# Fitting a helical minibinder to a YceI-like protein

The surface this binder covers is a stretch of beta sheet, a few neighbouring loop residues and a short helix near the end of the target's chain. It belongs to a lipid/polyisoprenoid-binding YceI-like domain-containing protein from Hymenobacter. The binder is a 63-residue minibinder with two helices joined by a loop.

Target sequence: MSLPICGLLLSLAGGVTTGLAQGKYMTQKGVVSFFSSSILEDIEAHTEQAAGLIDLQTQQLAFSIPIKSFQFKRTLMQEHFNENYMDSDRFPKSSFRGKILDFDPATLASGQSQRVTVEGDLTIHGVTKHLTVTGALQQQSGQLMVNAYFSVAPADYGIEIPLLVRENIAKIVGIKVVMSCEAVSQLTAK

Starting binder: GLEELKREHERLVREYEAAVNDAIKKIGDKDPGAEDAHDEVFRLLRKLTKVQKERREEEARLQ

A model of the two together, with the target as the first chain:
């Protein structure tokens, strides 16, 4: 356990100090990828514009992903994704808000990666589902590194993929999250 | 001028830090306004970044 964490806890008695954003981390360049393989075609895309906010003190986090920021190799697939699958004009963003359940400050302070459980609400296509995700946190060079991988079924979010409907088989989309977050205090000091 | 940019920077820092705290509180409270508060944080960050760039450019011009 690092001394700054202990010192912060001991100093909470007096009040609010202007400019203190300790334990709060952000990025506008979060990378989110998804992949689904079907009998007929592969669906694969990524974005580098996910916006994340993480407060290690309260262990709360949120992410927002502009759906139109997803890049596909083929323009037609990108148009289908936005117009036919996600209805991105009506639902321009996917979002998550939740809490880190099993965070160990001492492991983070050591610079070692730690596996964590995150529980919260994921909204896709206007549908919100509660889920639990395993991820990893690591602090390096003043940045908070976040990694997670999890799966969703598009049907759970009211998303129909016409090629898959005929097979009467639930399809799974894998989602990978990789973020390098900067401290809020570092961002304001520039 | 440079002094105006410095004052605007200081003002935006205060607004931005307040918005971050507001977003964190709303996320924890499961407030229906949490998503809007999250968006406001990043809108303010974009404004702050623009002013920081303009300030550096004005400093360089006055060199």
């Amino acid at each position: 356990m690092s001394l700054p964490i202990c010192g912060l806890l001991l100093s909470l008695a007096g009040g609010v100090t202007t400019g203190l954003a300790q334990g709060k981390y952000m990025t506008q360049k979060g990378v989110v990828s998804f992949f689904s393989s079907s009998i007929l075609e592969d669906i694969e895309a990524h974005t580098e514009q996910a916006a994340g906010l993480i407060d290690l003190q309260t262990q709360q986090l949120a992410f927002s992903i502009p759906i139109k920021s997803f890049q596909f190799k083929r323009t037609l697939m990108q148009e289908h994704f936005n117009e036919n699958y996600m209805d991105s004009d009506r639902f321009p963003k996917s979002s998550f808000r939740g809490k880190i359940l099993d965070f160990d400050p001492a492991t983070l302070a050591s610079g070692q990666s730690q596996r964590v459980t995150v529980e919260g609400d994921l909204t896709i296509h206007g549908v919100t589902k509660h889920l639990t995700v395993t991820g990893a946190l690591q602090q390096q060079s003043g940045q908070l590194m976040v990694n997670a991988y999890f799966s969703v079924a598009p049907a759970d979010y009211g998303i129909e993929i016409p090629l898959l409907v005929r097979e009467n088989i639930a399809k799974i989309v894998g989602i990978k999250v990789v973020m390098s977050c900067e401290a809020v205090s570092q961002l304001t000091a520039k | 001028g440079l002094e105006e940019l410095k004052r605007e920077h200081e003002r935006l820092v205060r607004e931005y830090e307040a918005a971050v705290n507001d977003a964190i509180k709303k996320i924890g409270d499961k407030d229906p306004g949490a998503e809007d508060a999250h968006d406001e944080v990043f809108r303010l960050l974009r404004k702050l970044t623009k002013v920081q760039k303009e300030r550096r450019e004005e400093e360089a011009r006055l060199q």

Every structure and binding outcome here is a prediction, with no experimental affinity data behind it. Each design adds one or more mutations to the parent, meaning the best binder so far, and is compared with it.

## Design 1: V13Q

Val13, on the binder's first helix, rests against Thr188 in the target's short helix. Judged against the parent, the V13Q variant's predicted hold on the target is far looser, so valine stays.

The variant has no reliable bound structure. Glutamine is longer and more polar than valine, and probably makes a poor substitute for a compact hydrocarbon next to threonine's methyl group.

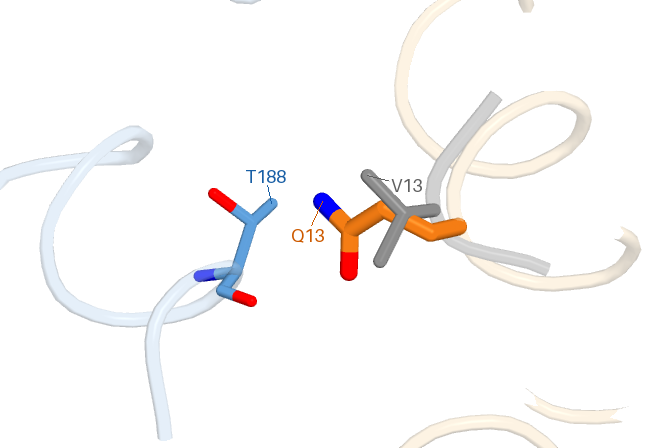
V13Q beside target Thr188, with the variant laid onto the parent's pose; in the close-ups, old side chains are gray, new ones orange and target residues blue. Throughout, dashed lines are the polar contacts of just the one model drawn; the text goes by what most predictions agree on, which may be fewer bonds.

## Design 2: K30Y

Lys30 sits in the binder's loop and only grazes the target's Arg97. When binding is modelled, K30Y hurts it, and the mutation is dropped.

Removing a positive charge near an arginine might seem helpful, but the tyrosine variant cannot be placed on the target with confidence. Lysine's faint contact does not explain the loss.

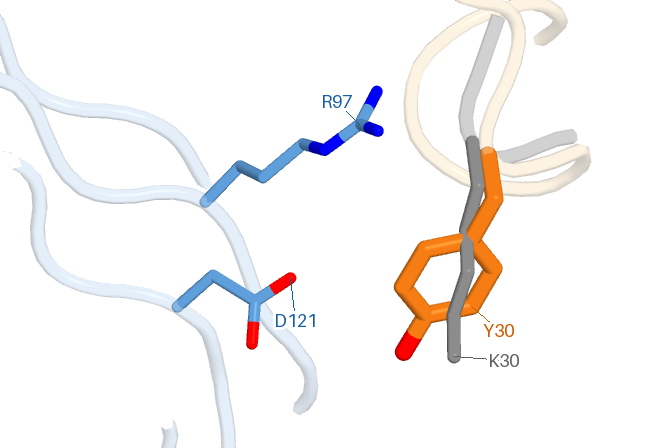
K30Y with target Arg97 and Asp121.

## Design 3: H9T, I24E, E35G and L45I

On the binder's first helix, His9 brushes target Thr188 and Lys190, while Ile24 lies against target Leu53 and Asp55. On the second, Glu35 skims target Lys93 and Ser95, and Leu45 leans on target Gln28. Predicted binding with these mutations worsens sharply, and none is kept.

No dependable pose emerges, and the blame cannot be assigned to one change. I24E could put a negative charge beside a leucine and an aspartate, while glycine tends to destabilize a helix.

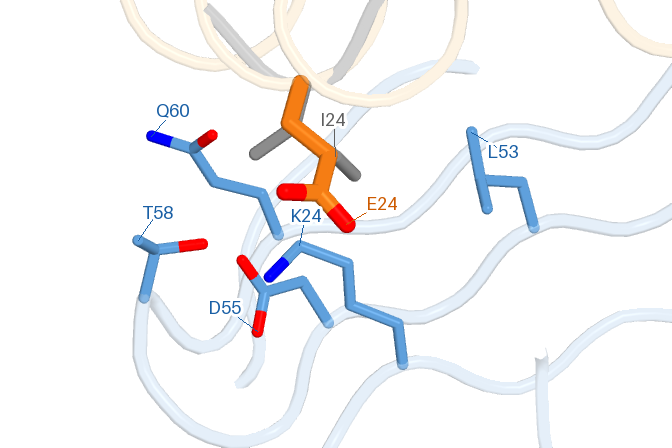
I24E near target Lys24, Leu53, Asp55, Thr58 and Gln60, with the variant laid onto the parent's pose.

## Design 4: V20A

Val20, on the binder's first helix, packs against the target's Lys24. Here V20A greatly lowers predicted binding, and the parent stands.

Where the variant would sit is uncertain. Lysine has a long hydrocarbon stem beneath its charged tip, and alanine may be too short to cover it.

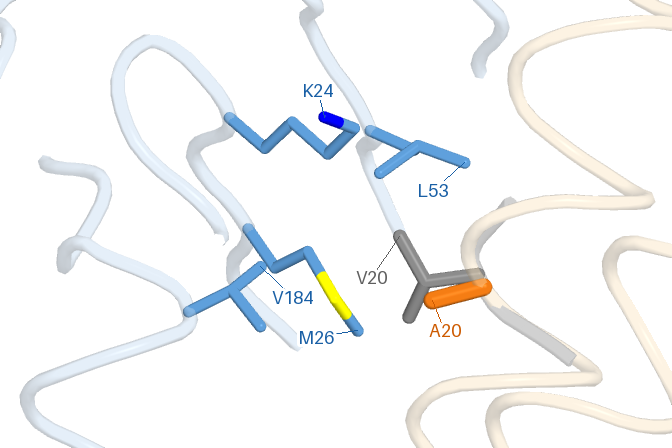
V20A near target Lys24, Met26, Leu53 and Val184, with the variant laid onto the parent's pose.

## Design 5: F42I

Phe42, on the binder's second helix, spreads over target Met26, Gln28, Ala51 and Gly52. Compared with the parent, the F42I variant has a looser predicted grip and is set aside.

The model offers no trustworthy pose to inspect. Isoleucine is still hydrophobic, so shape is the likelier problem: it branches right beside the backbone, which may keep it from settling onto this patch.

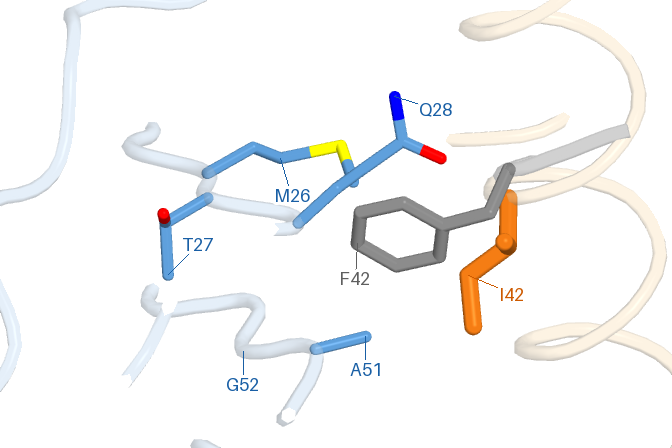
F42I with target Met26, Thr27, Gln28, Ala51 and Gly52.

## Design 6: Q52N

Farther along the binder's second helix, Gln52 hydrogen bonds to the backbone of target Leu187 and Lys190 and also packs against that lysine. In the binding prediction, Q52N does harm, so glutamine remains.

The variant's placement is unresolved. Asparagine carries the same amide on a side chain one carbon shorter, which suggests that reach matters here.

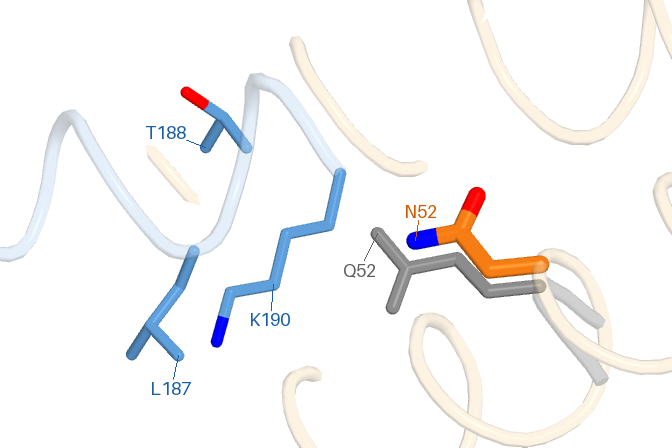
Q52N with target Leu187, Thr188 and Lys190.

## Design 7: V13S

The binder's Val13, still packed against target Thr188, now becomes serine. Modelled binding with V13S worsens, and valine is retained.

Ser13 hardly reaches Thr188. The binder's Glu17 gains a hydrogen bond to that threonine, apparently too little to compensate. With both a longer and a shorter polar residue faring worse, this position seems to prefer nonpolar packing.

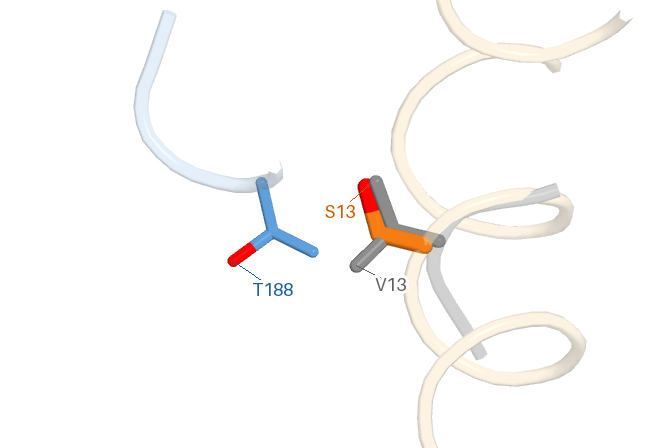
V13S beside target Thr188.

## Design 8: H38F

His38, on the binder's second helix, hydrogen bonds to the backbone of target Ala51 and lies on Ala51, Leu53, Ala62 and Phe63. Here H38F raises predicted binding, and this design becomes the parent.

Phe38 gives up the hydrogen bond but keeps the packing and extends it to target Gly52 and Ser64. Small residues such as glycine and alanine leave room on a sheet for a ring to lie close. Covering this largely nonpolar patch is probably worth more than histidine's polar bond.

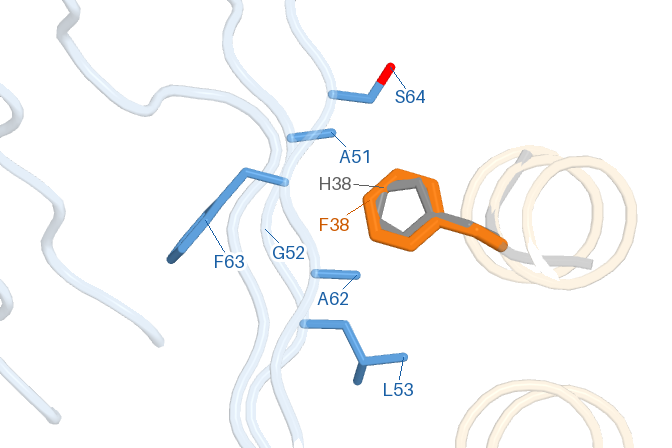
H38F with target Ala51, Gly52, Leu53, Ala62, Phe63 and Ser64.

## Design 9: F38V

The binder's Phe38 covers the target strands at Ala51 to Leu53 and Ala62 to Ser64. Set beside the parent, the F38V variant holds the target more loosely in the model, so phenylalanine stays.

Val38 manages only a faint touch on target Ala62, although the binder's Ile27 picks up packing on target Gln60. Being hydrophobic appears insufficient here: the side chain also needs the breadth to span the patch.

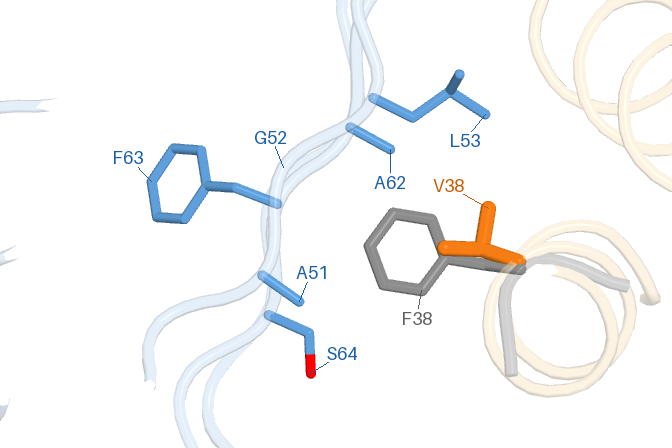
F38V with target Ala51, Gly52, Leu53, Ala62, Phe63 and Ser64.

## Design 10: L45N

In the current parent, Leu45 on the binder's second helix contacts target Gln28 and Leu187. Computed binding is assessed for L45N, which helps and is carried forward.

Asn45 packs against target Met26 instead. A small amide may be more comfortable than leucine near the polar Gln28, but the change in packing alone does not explain the gain.

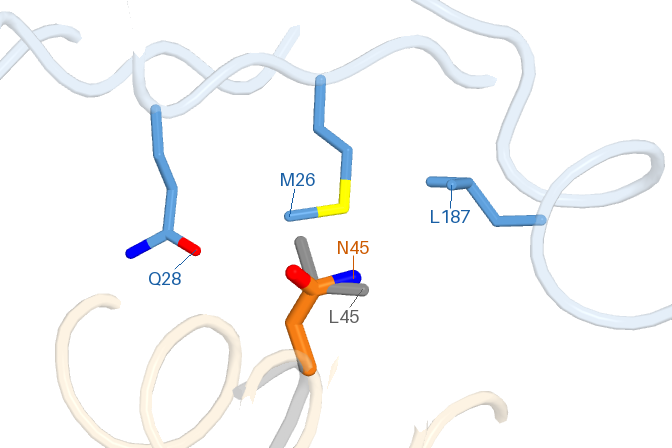
L45N with target Met26, Gln28 and Leu187.

## Design 11: V13T, Y16W, E17Q and N21Y

All of these lie on the binder's first helix. Val13, Tyr16 and Glu17 rest on target Thr188, Tyr16 also reaches Met26 and Val184, and Asn21 grazes target Lys24. Predicted binding with this set worsens greatly, and the parent is unchanged.

Trp16 keeps Met26 and Val184 but loses Thr188, while Thr13, Gln17 and Tyr21 make no lasting contact. On the binder's second helix, Leu48 loses its packing on Thr188, Gln52 its packing on Lys190, and Arg55 its hydrogen bond to Lys190. The end of the target's chain seems to slip from both helices, though no single mutation can be blamed.

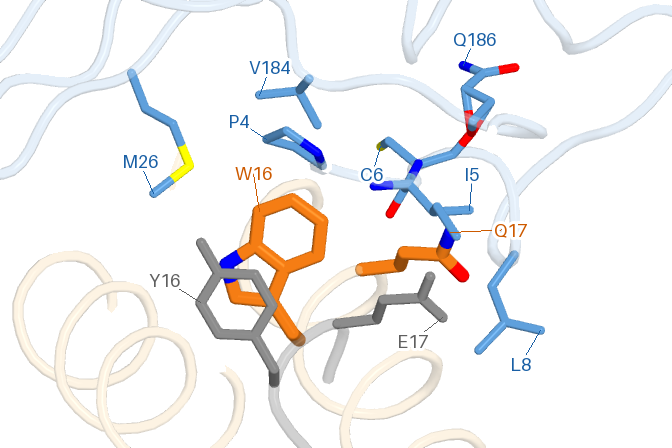
Y16W and E17Q with target residues including Met26, Val184 and Gln186.

## Design 12: F42L

The binder's Phe42 now sits on target Met26, Gln28 and Ala51. Here F42L lifts predicted binding and joins the parent.

Leu42 preserves those contacts and adds a hydrogen bond to Gln28 involving the backbone. Elsewhere, binder Gly28 gains a backbone hydrogen bond to target Gln60, while binder Tyr16 loses its packing on Met26.

Leucine branches one carbon farther out than isoleucine, as phenylalanine does, and its smaller size may let the helix settle better. That comparison is tentative, because F42I was tried before positions 38 and 45 changed.

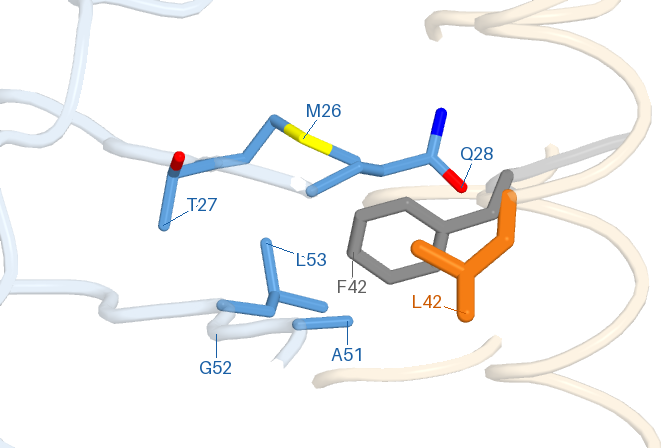
F42L with target Met26, Thr27, Gln28, Ala51, Gly52 and Leu53.

## Design 13: N21D

Asn21, on the binder's first helix, makes only glancing contact with target Lys24. Relative to the parent, the N21D variant's predicted hold is neither firmer nor looser, and asparagine stays.

Asp21 does form a salt bridge with Lys24. Such pairs often add little at an interface's edge, where both charges already interact well with water.

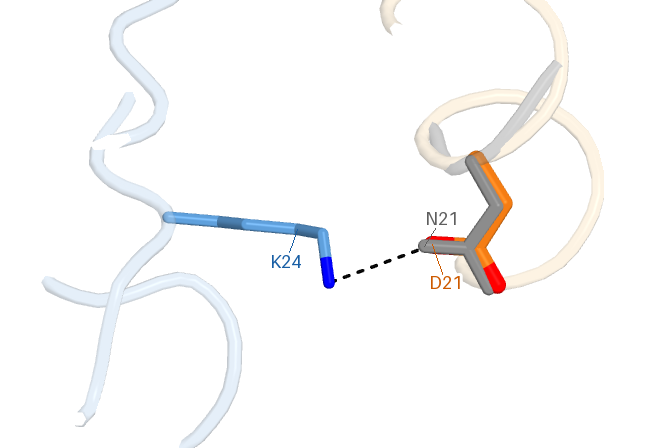
N21D beside target Lys24.

## Design 14: H9Q

In this parent, the binder's His9 hydrogen bonds to the backbone of target Lys190. When binding is computed, H9Q neither helps nor hurts, and it is not adopted.

Gln9 makes the same bond, so the two polar side chains look interchangeable here. Binder Leu42 loses its hydrogen bond to target Gln28 with no evident cost, suggesting that this bond is not the main benefit of F42L.

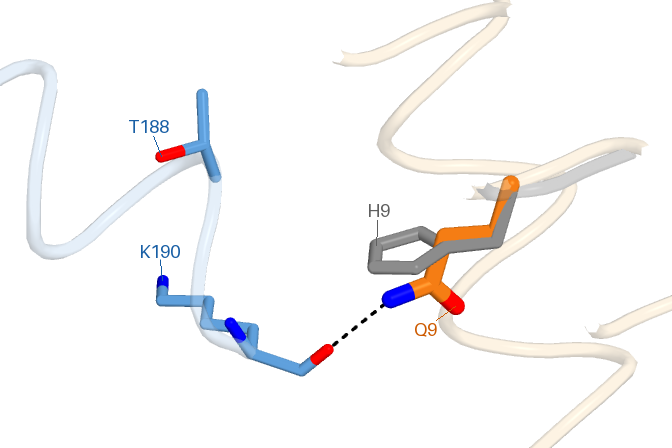
H9Q with target Thr188 and Lys190.

## Design 15: H9E, Y16F, A34W and T49Q

On the binder's first helix, His9 bonds to the backbone of target Lys190, and Tyr16 packs on target Val184 and Thr188. On the second, Ala34 just brushes target Arg97, and Thr49 has no consistent partner. Modelled binding with these mutations improves, and all pass into the new parent.

Phe16 nestles among target Met26, Val184, Leu187 and Thr188, a mostly nonpolar setting that plausibly suits a ring without a hydroxyl. Trp34 stretches across target Ala62, Ser95, Phe96 and Arg97, covering sheet that alanine cannot reach. Glu9 gives up the Lys190 bond and only skims Thr188, and Gln49 lightly touches Leu187.

Binder Ile27 gains a backbone hydrogen bond to Arg97, and binder Lys30 packs against that arginine despite their like charges. Binder Glu35 loses a salt bridge to target Lys93. The new rings are plausible sources of the gain, but neither is tested alone.

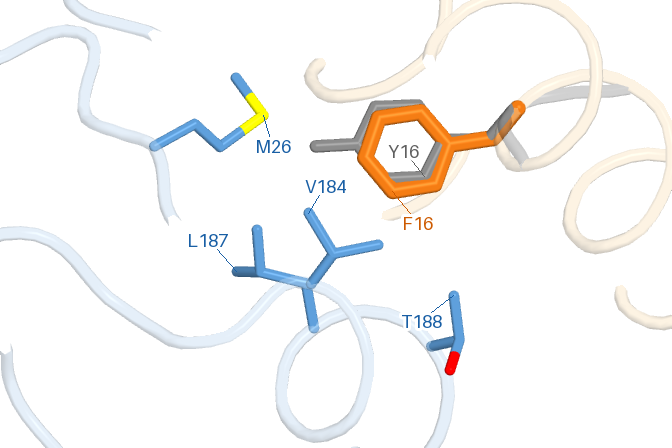
Y16F with target Met26, Val184, Leu187 and Thr188.

## Design 16: N21D

This mutation returns on the updated parent, where the binder's Asn21 still only grazes target Lys24. Here N21D keeps predicted binding steady and is left out.

The salt bridge to Lys24 forms again. The same result in a different background strengthens the inference that this charge pair contributes little.

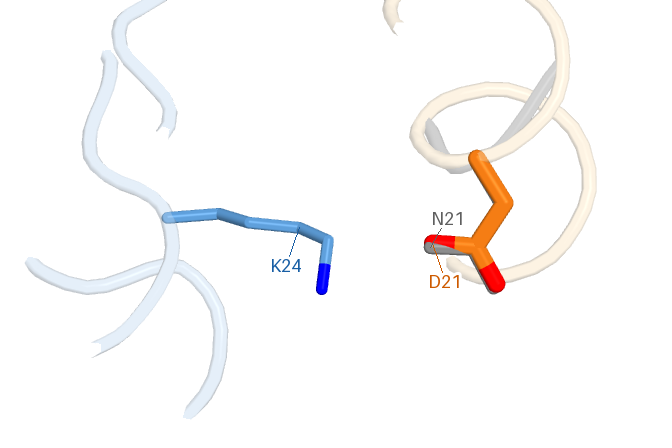
N21D with target Lys24.

## Design 17: E9D

Glu9, on the binder's first helix, is barely in contact with target Thr188. Judged against the parent, the E9D variant is predicted to hold on about as firmly, so glutamate stays.

The shorter Asp9 has no stable contact with the target. Binder Gln49 and Gln52 gain hydrogen bonds to the backbone of target Leu187 and Thr188, respectively, without a net benefit. Position 9 appears to carry little of the interface.

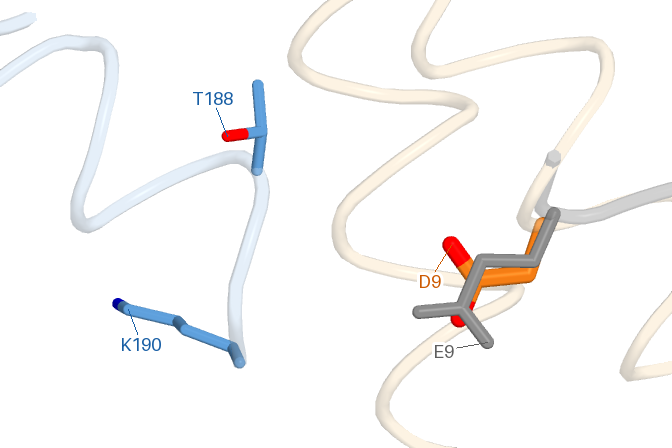
E9D with target Thr188 and Lys190.

## What this target wants

The best binder is design 15, which combines H9E, Y16F, A34W, H38F, F42L, L45N and T49Q. It is predicted to bind far better than the starting design, with a confidently modelled interface.

Final binder: GLEELKREEERLVREFEAAVNDAIKKIGDKDPGWEDAFDEVLRLNRKLQKVQKERREEEARLQ

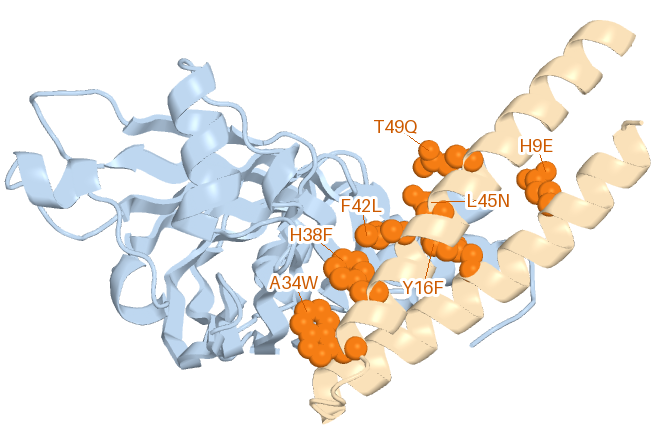
The final complex, with the target pale blue, the binder pale orange and side chains that differ from the start shown as orange spheres.

On the target's sheet, the predictions favor a broad nonpolar ring at binder position 38, covering the patch around Gly52 and Ala62. Near target Met26 and Gln28, they favor leucine at 42 and asparagine at 45, which hydrogen bonds to Gln28 in the final model. Tryptophan at 34 extends the coverage to target Arg97, though its support comes only from a combined change.

Along the binder's first helix, the predictions favor valine at 13 against target Thr188 and valine at 20 against target Lys24 and Val184. Phe16 and Ile24 add nonpolar packing, but their individual worth is untested. On the second helix, position 52 seems to need glutamine's reach to the backbone at the end of the target's chain.

The changes to avoid, going by these predictions, are polar residues at 13, shorter side chains at 20, 38 and 52, isoleucine at 42 and tyrosine at 30. Swapping polar residues at 9 or adding a salt bridge at 21 makes little predicted difference, so well-fitted packing deserves attention before extra polar bonds at the edges.